Shaping a nanobody against Marinobacter trigger factor

A surface that mixes exposed hydrocarbon with amides and carboxylates poses a chemical problem: a binder must cover the greasy parts without stranding polar groups away from water. The target here was such a surface on trigger factor, a ribosome-associated chaperone, from an unclassified Marinobacter. All structures and changes in binding came from computation, not experiment.

Target, possibly a single domain: MKVKLKDELTITERVAEAKAKAAEQAREIDHIELTQAEILKLAGELNFEPFLQGVSTNIIRKVFNNQKVEMNLLDLRVVYNPEE

Starting nanobody: EVQLLESGGGLVQAGDSLRLSCAASGRTFSINAVGWFRQAPGKEREFVAAIIFRYSLSYYADSVKGRFTISRDNAKNTVYLQMNSLKPEDTAIYYCAATDSDRASRIGYPEGYDYWGQGTQVTVSS

Predicted complex (target, then binder):
């Protein structure tokens, strides 16, 4: 017997959905803010791509050092702001 | 099999803007990522910015973040580097580079890129 649980969307898929929904409403997204959990989830997802492992490592390093992370994903500015 | 041609360099004053272009020709549909590097006299080639095509993911060196923007015009096989608020420290030869390899394991390192342009000079005077 196999039990298959429905996986949660990846961060990239969630950004894509937000982008599509804004476009349906003729709205533009200014930026996307991610929580610490979300930016680390994204880092883990990127780490599965060999050529993106350096990007993943850099995200993790910045989060560990309480530094801001900013990048473009799907042509949107994506930001993690550490708590002060 | 892929040729890259930079353009848009020149002499400007501090605070000015420039837009560099990296036009690709040949088997361009195989390119997975484009990066910009720069080299000042007496220094090693330095990572500036890269765009990864599959995710439209843009990544920047800390020294240029907020001032430079990398973008892609897929219809023209061209990647741009918009450089705003230029400083004398930005003076360098700027190179674009491309990879068609899934194995480009270090986006910020020249060794991850298979094809290189000839470079374009950017000079920022104070």
């Amino acid at each position: 017997m196999k039990v298959k649980l429905k996986d949660e969307l990846t961060i990239t898929e969630r950004v894509a959905e937000a982008k599509a929904k804004a476009a349906e409403q003729a709205r533009e997204i200014d930026h996307i803010e991610l929580t610490q959990a979300e930016i680390l989830k994204l880092a883990g997802e990127l780490n599965f791509e060999p050529f993106l492992q350096g990007v993943s490592t850099n995200i993790i390093r910045k989060v560990f050092n309480n530094q801001k992370v900013e990048m473009n994903l799907l042509d949107l500015r994506v930001v993690y702001n550490p708590e002060e | 099999e892929v040729q890259l041609l930079e353009s848009g360099g020149g002499l400007v004053q501090a605070g000015d803007s420039l837009r560099l272009s990296c036009a690709a020709s040949g088997r361009t549909f195989s390119i997975n990522a484009v990066g910009w590097f720069r080299q000042a006299p007496g220094k090693e080639r330095e990572f500036v910015a890269a765009i990864i095509f599959r995710y439209s993911l843009s990544y920047y060196a800390d020294s240029v973040k907020g001032r430079f923007t990398i973008s892609r015009d897929n219809a023209k096989n061209t990647v741009y580097l918009q450089m705003n608020s230029l400083k004398p420290e930005d003076t360098a030869i700027y190179y674009c580079a491309a990879t068609d390899s899934d194995r480009a394991s270090r986006i910020g390192y020249p060794e991850g890129y298979d094809y290189w342009g000839q470079g374009t000079q950017v000079t920022v005077s104070s």

Numbering is sequential along each chain, and residues belong to the nanobody unless labelled as the target's. Each design was built on and compared with the best so far, called the reference.

1. Tyr55Asp in CDR2 and Ser105Ala in CDR3 were made in the starting nanobody, which had no reliable placement on the target and thus no known contacts. The pair seemed, in the prediction, to diminish affinity. The mutant's placement was also uncertain.

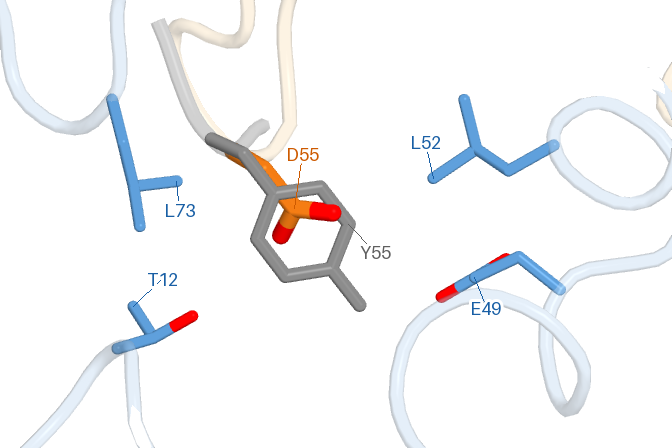
Tyr55Asp with target Thr12, Glu49, Leu52 and Leu73, showing the old side chain in gray, the new in orange and target residues in blue. The close-ups each come from a single predicted structure, whose polar contacts are dashed; the text follows the consensus of the predictions, so the two can differ.

2. Ser56Asn and Ser58Met in CDR2 joined Asp102Thr in CDR3, again without known contacts. As a result, predicted affinity fell. No dependable structure emerged to explain why.

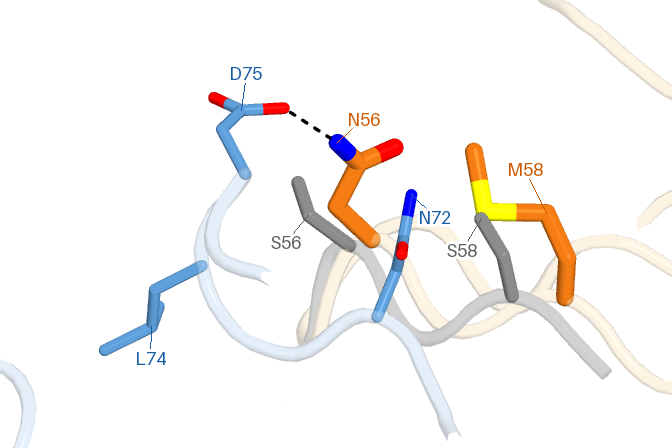
Ser56Asn and Ser58Met with target Asn72, Leu74 and Asp75.

3. Leu57Gln made CDR2 more polar, while Asp102Val and Ser105Phe made CDR3 greasier. Computed binding was weaker, and the complex remained ill defined.

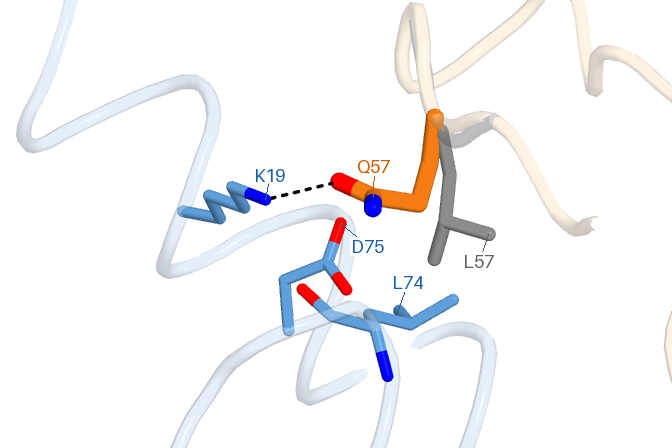
Leu57Gln with target Lys19, Leu74 and Asp75, the old binder laid onto the new pose.

4. Ser56Thr added a methyl group to CDR2, and Tyr59Ser removed a ring. These mutations seemed to lower predicted affinity, with no trustworthy contacts to interpret.

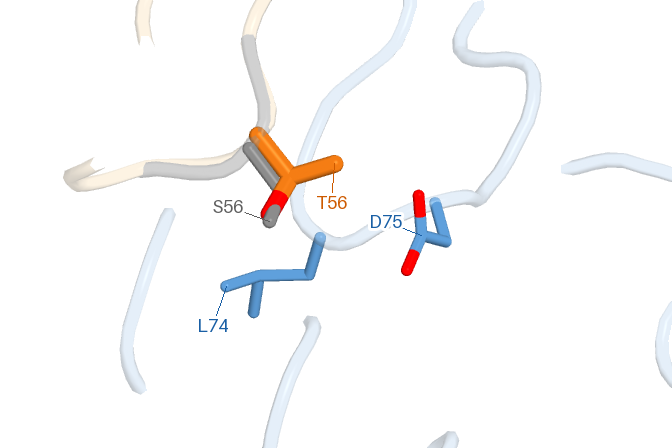
Ser56Thr with target Leu74 and Asp75.

5. Leu57Phe and Ser58Thr enlarged neighboring CDR2 residues. Modelled affinity dropped as a result. The placement was still unsettled, and the starting nanobody remained the reference.

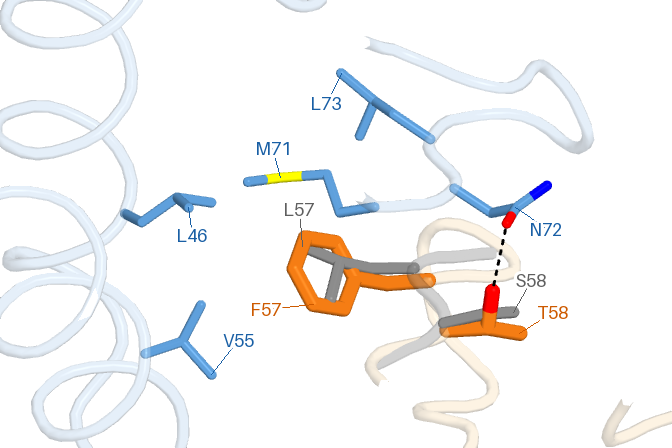
Leu57Phe and Ser58Thr with target Leu46, Val55, Met71, Asn72 and Leu73.

6. Tyr59Trp in CDR2 accompanied Ser105Leu and Arg106Asn in CDR3, none at a position with established contacts. Predicted binding was far stronger, and this design became the reference. In a now credible complex, Trp59 lay against target Val55, Asn58, Ile59 and Met71, Leu105 grazed target Pro50 and Phe51, and Asn106 met target Gly54. The broader ring plausibly covered more hydrophobic surface, although no mutation could be credited alone.

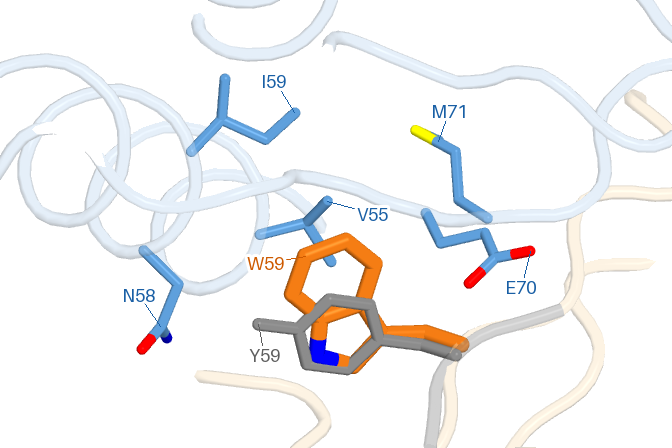
Tyr59Trp with target Val55, Asn58, Ile59, Glu70 and Met71.

7. Leu105Ser, Asn106Ser and Ile107Ala trimmed residues that had lightly touched target Pro50 and Phe51, met target Gly54 and leaned on target Val55, respectively. They seemed to leave predicted affinity about intact, and the reference was kept. Both serines made glancing contacts, while Ala107 and Tyr113 reached target Phe51, perhaps offsetting the lost bulk.

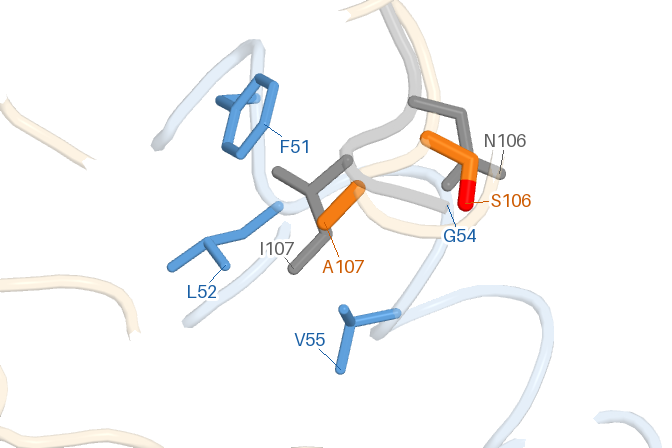
Ile107Ala and Asn106Ser with target Phe51, Leu52, Gly54 and Val55.

8. Ser58Tyr and Ile107Tyr replaced a serine paired backbone to backbone with target Asn72 and the isoleucine on target Val55. As a result, some predicted affinity was lost. The tyrosines kept those contacts and added hydrogen bonds to target Asp75 and Asn58, respectively, but Leu57 left target Leu46. Exposed hydrogen bonds compete with water and may not have repaid the disturbed packing.

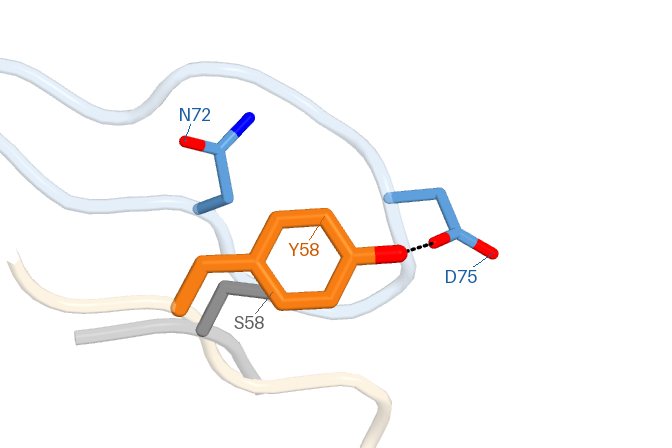
Ser58Tyr with target Asn72 and Asp75.

9. Ile52Ala shortened a CDR2 residue resting on target Phe51 and Leu52. With it came Leu105Pro, at the edge of target Pro50 and Phe51, and Ile107Tyr, over target Val55. Modelled binding was weaker. Pro105 and Tyr107 both engaged target Phe51, but Ala52 only brushed target Leu52, and Trp59 lost target Asn58 and Ile59. The CDR3 gains apparently did not cover the CDR2 losses.

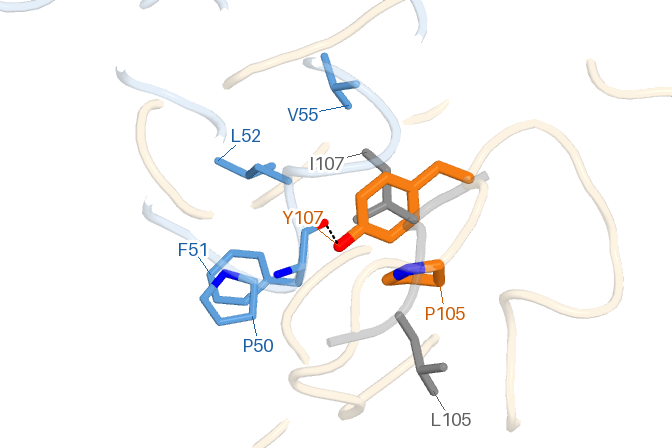
Ile107Tyr and Leu105Pro with target Pro50, Phe51, Leu52 and Val55.

10. Asp102Ser changed a residue skimming target Pro50 and Phe51, and Gly112Asp one with no lasting contact. Together they seemed to enhance predicted affinity greatly, giving a new reference. Their own contacts were unchanged, but Tyr55 reached target Leu46 and Leu105 formed a backbone hydrogen bond with target Phe51. Moving a carboxylate away from a hydrophobic patch may have let CDR3 settle.

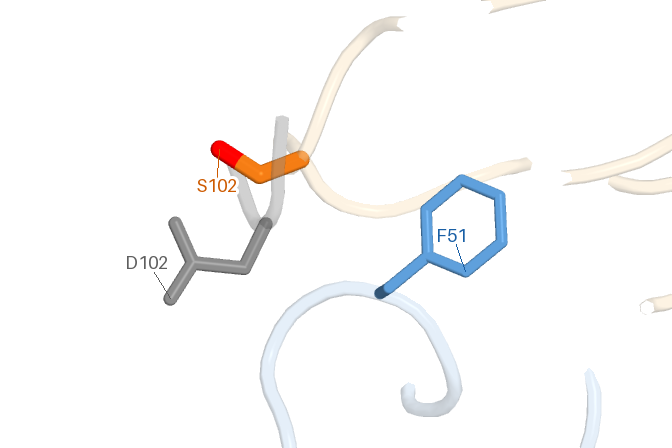
Asp102Ser with target Phe51.

11. Tyr55Val, Leu57Met and Ala104Lys came next. Tyr55 had contacted target Thr12, Leu46, Leu52 and Leu73, hydrogen-bonding to target Glu49 and, through its backbone, target Leu74. Leu57 had touched target Leu46, Val55, Met71 and Leu73, while Ala104 had grazed target Pro50, Phe51 and Gln53. Computed affinity fell sharply as a result. The new valine merely brushed target Leu52 and Leu73, Met57 lost target Val55, and Lys104 lay against target Gln53. Losing tyrosine's ring and hydroxyl was the likeliest cause.

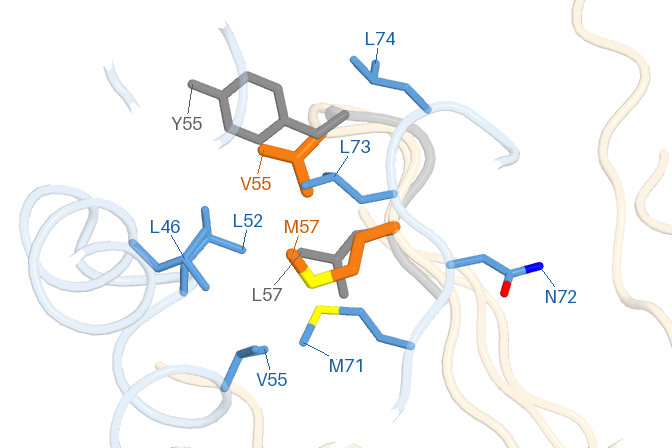
Tyr55Val and Leu57Met with target Leu46, Leu52, Val55, Met71 and Leu73.

12. Ile107Gly removed a side chain now only skimming target Val55 and Asn58, and Gly108Asp changed a position with no steady contact. Predicted binding was stronger, and the design became the reference. Neither new residue held the target, and some packing on target Phe51 and Met71 disappeared. However, hydrogen bonds formed from Ser58 to target Asn72, Asn106 to target Asn58, and the Leu105 backbone to target Val55. A more flexible loop may have fitted better.

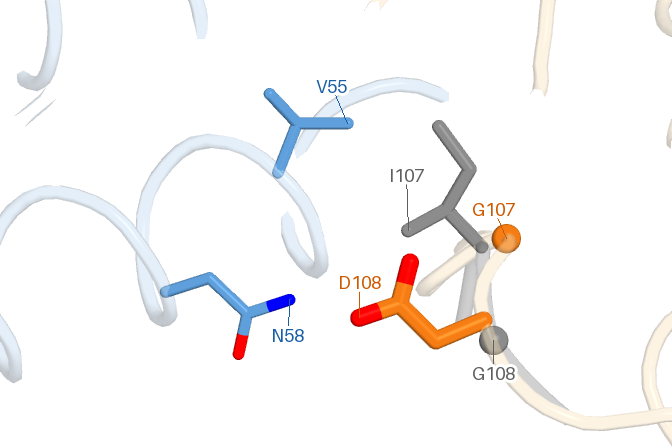
Ile107Gly and Gly108Asp with target Val55 and Asn58.

13. Ile52Thr and Arg54Ser altered the isoleucine on target Phe51 and Leu52 and an arginine salt-bridged to target Glu49. They seemed to diminish predicted affinity severely. Thr52 kept only target Leu52, the salt bridge vanished, and Ser56 and Leu57 lost target Asp75 and Leu73, respectively. CDR2 probably loosened without its charge pair and hydrophobic cover.

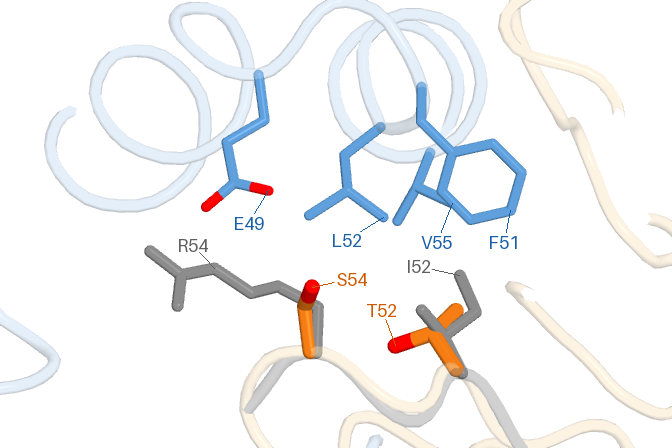
Ile52Thr and Arg54Ser with target Glu49, Phe51, Leu52 and Val55.

14. Trp59Tyr shrank the ring on target Val55, and Leu105Ser replaced the leucine that lay on target Phe51 and bonded to the backbone of target Phe51 and Val55. As a result, much predicted affinity was lost. Both new residues still touched the target, but those backbone bonds disappeared, as did the bond from Asn106 to target Asn58. Leucine may have braced an arrangement that had not yet formed in design 7, where serine was tolerated.

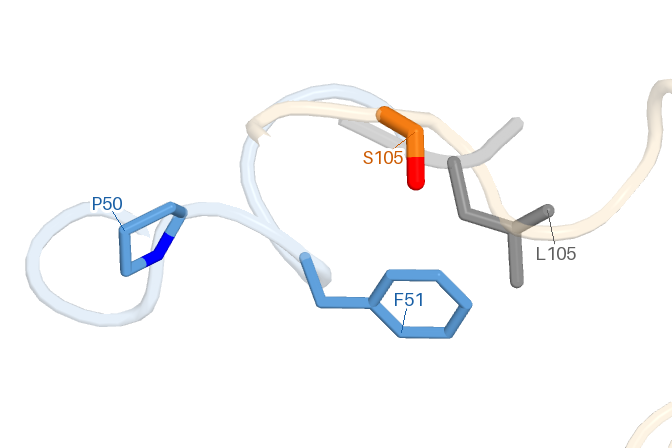
Leu105Ser with target Pro50 and Phe51.

15. Leu105Ser was now paired with Asn106Gly, which removed the amide bonded to target Asn58. Computed binding was weaker. Both positions retained only faint contacts, without their hydrogen bonds. The loss was milder than in design 14, hinting that Trp59 mattered, though the differences at position 106 blurred the comparison.

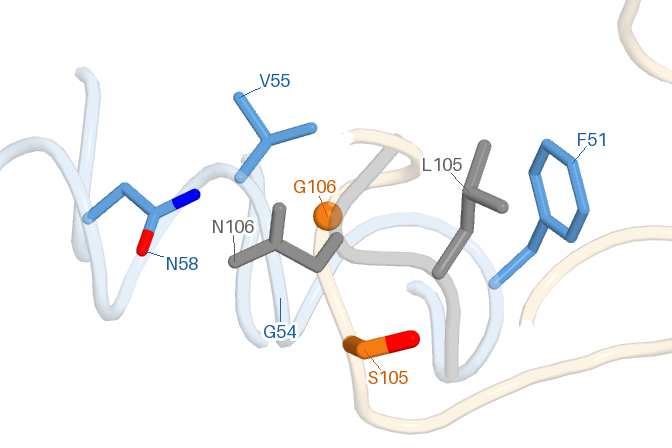
Leu105Ser and Asn106Gly with target Phe51, Gly54, Val55 and Asn58.

16. Asn32Phe changed a CDR1 residue on target Phe51, while Arg54Asn and Asn106Thr replaced the partners of target Glu49 and Asn58. The set seemed to cut predicted affinity steeply. Phe32 stayed on target Phe51, but Asn54 only grazed target Glu49, and Thr106 met target Gly54 with no hydrogen bond. CDR2 shed neighboring contacts as in design 13, again suggesting that the salt bridge steadied it.

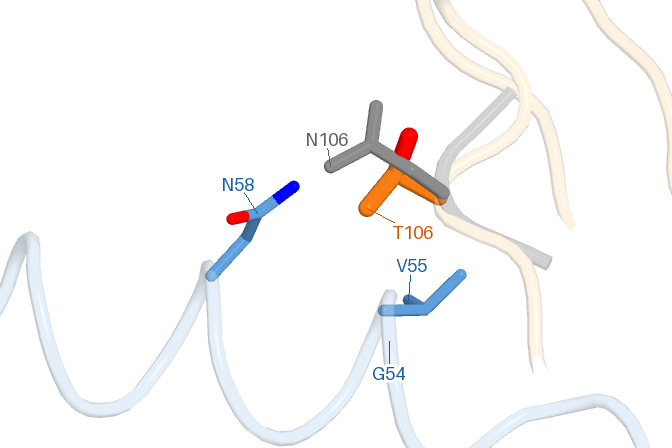
Asn106Thr with target Gly54, Val55 and Asn58.

17. Tyr55Gly deleted the ring lodged among target Thr12, Leu46, Glu49, Leu52 and Leu73, and Ser101Trp enlarged a residue that scarcely reached target Phe51. As a result, modelled affinity fell heavily. The nanobody could no longer be placed reliably, consistent with Tyr55 being an anchor, although the tryptophan may also have interfered.

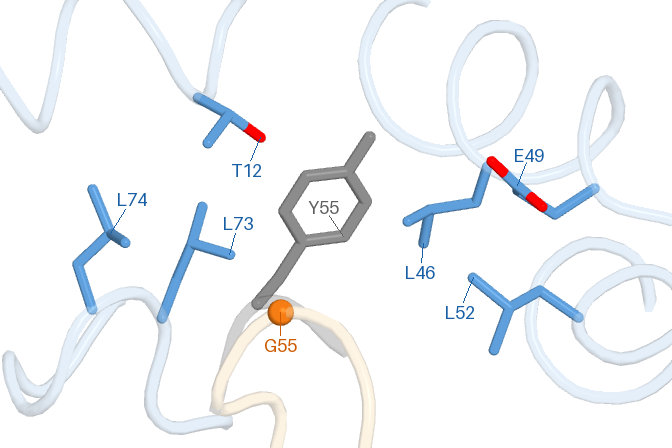
Tyr55Gly with target Thr12, Leu46, Glu49, Leu52, Leu73 and Leu74.

18. Leu57Glu changed the leucine against target Leu52, Met71 and Leu73, and Asn106Tyr the partner of target Asn58. Predicted binding was far weaker. Glu57 kept only target Met71, and Tyr55 lost target Leu73, while Tyr106 lay on target Gly54 and Thr57 with a backbone-mediated bond to target Asn58. Placing a carboxylate among hydrophobic side chains was probably the larger cost.

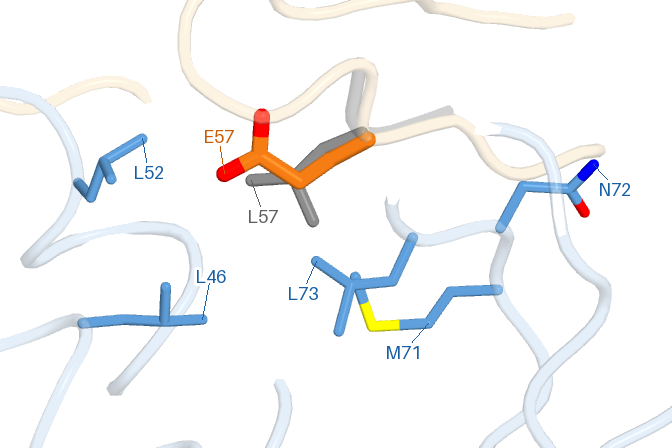
Leu57Glu with target Leu46, Leu52, Met71, Asn72 and Leu73.

Design 12 was the best overall, with a confidently modelled interface and far stronger predicted binding than the start. It carried Tyr59Trp, Asp102Ser, Ser105Leu, Arg106Asn, Ile107Gly, Gly108Asp and Gly112Asp.

Final nanobody: EVQLLESGGGLVQAGDSLRLSCAASGRTFSINAVGWFRQAPGKEREFVAAIIFRYSLSWYADSVKGRFTISRDNAKNTVYLQMNSLKPEDTAIYYCAATDSSRALNGDYPEDYDYWGQGTQVTVSS

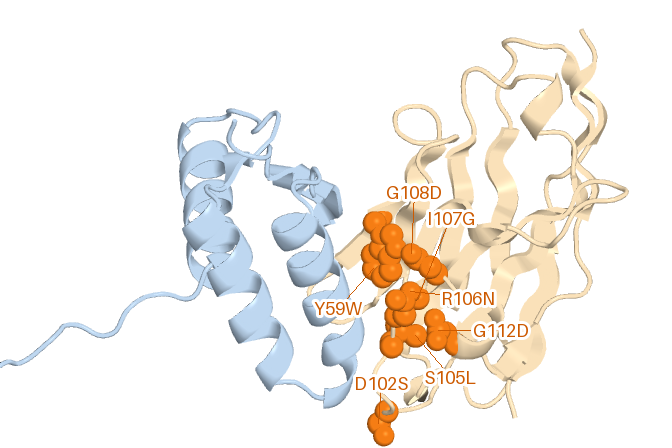
The final complex, with the target pale blue, the nanobody pale orange and side chains that differ from the start as orange spheres.

Because mutations came in groups, each position's role is an inference. The predictions favor an interface carried mainly by CDR2. Tyr55 supplies a ring for the target's leucines and a hydroxyl for target Glu49, which also pairs with the positive charge of Arg54. Hydrophobic Ile52, Leu57 and Trp59 cover target Phe51, Leu52, Val55, Met71 and Leu73, while small, polar Ser56 and Ser58 bond to target Asp75 and Asn72. In CDR3, the predictions favor Leu105 against target Phe51, the Asn106 amide facing target Asn58, and a small, neutral residue at 102 together with Asp112 and the Gly107–Asp108 pair. They disfavor shrinking the hydrophobic anchors, removing the salt bridge, putting charge at 57, and adding bulky hydrogen-bonding groups at the expense of existing packing.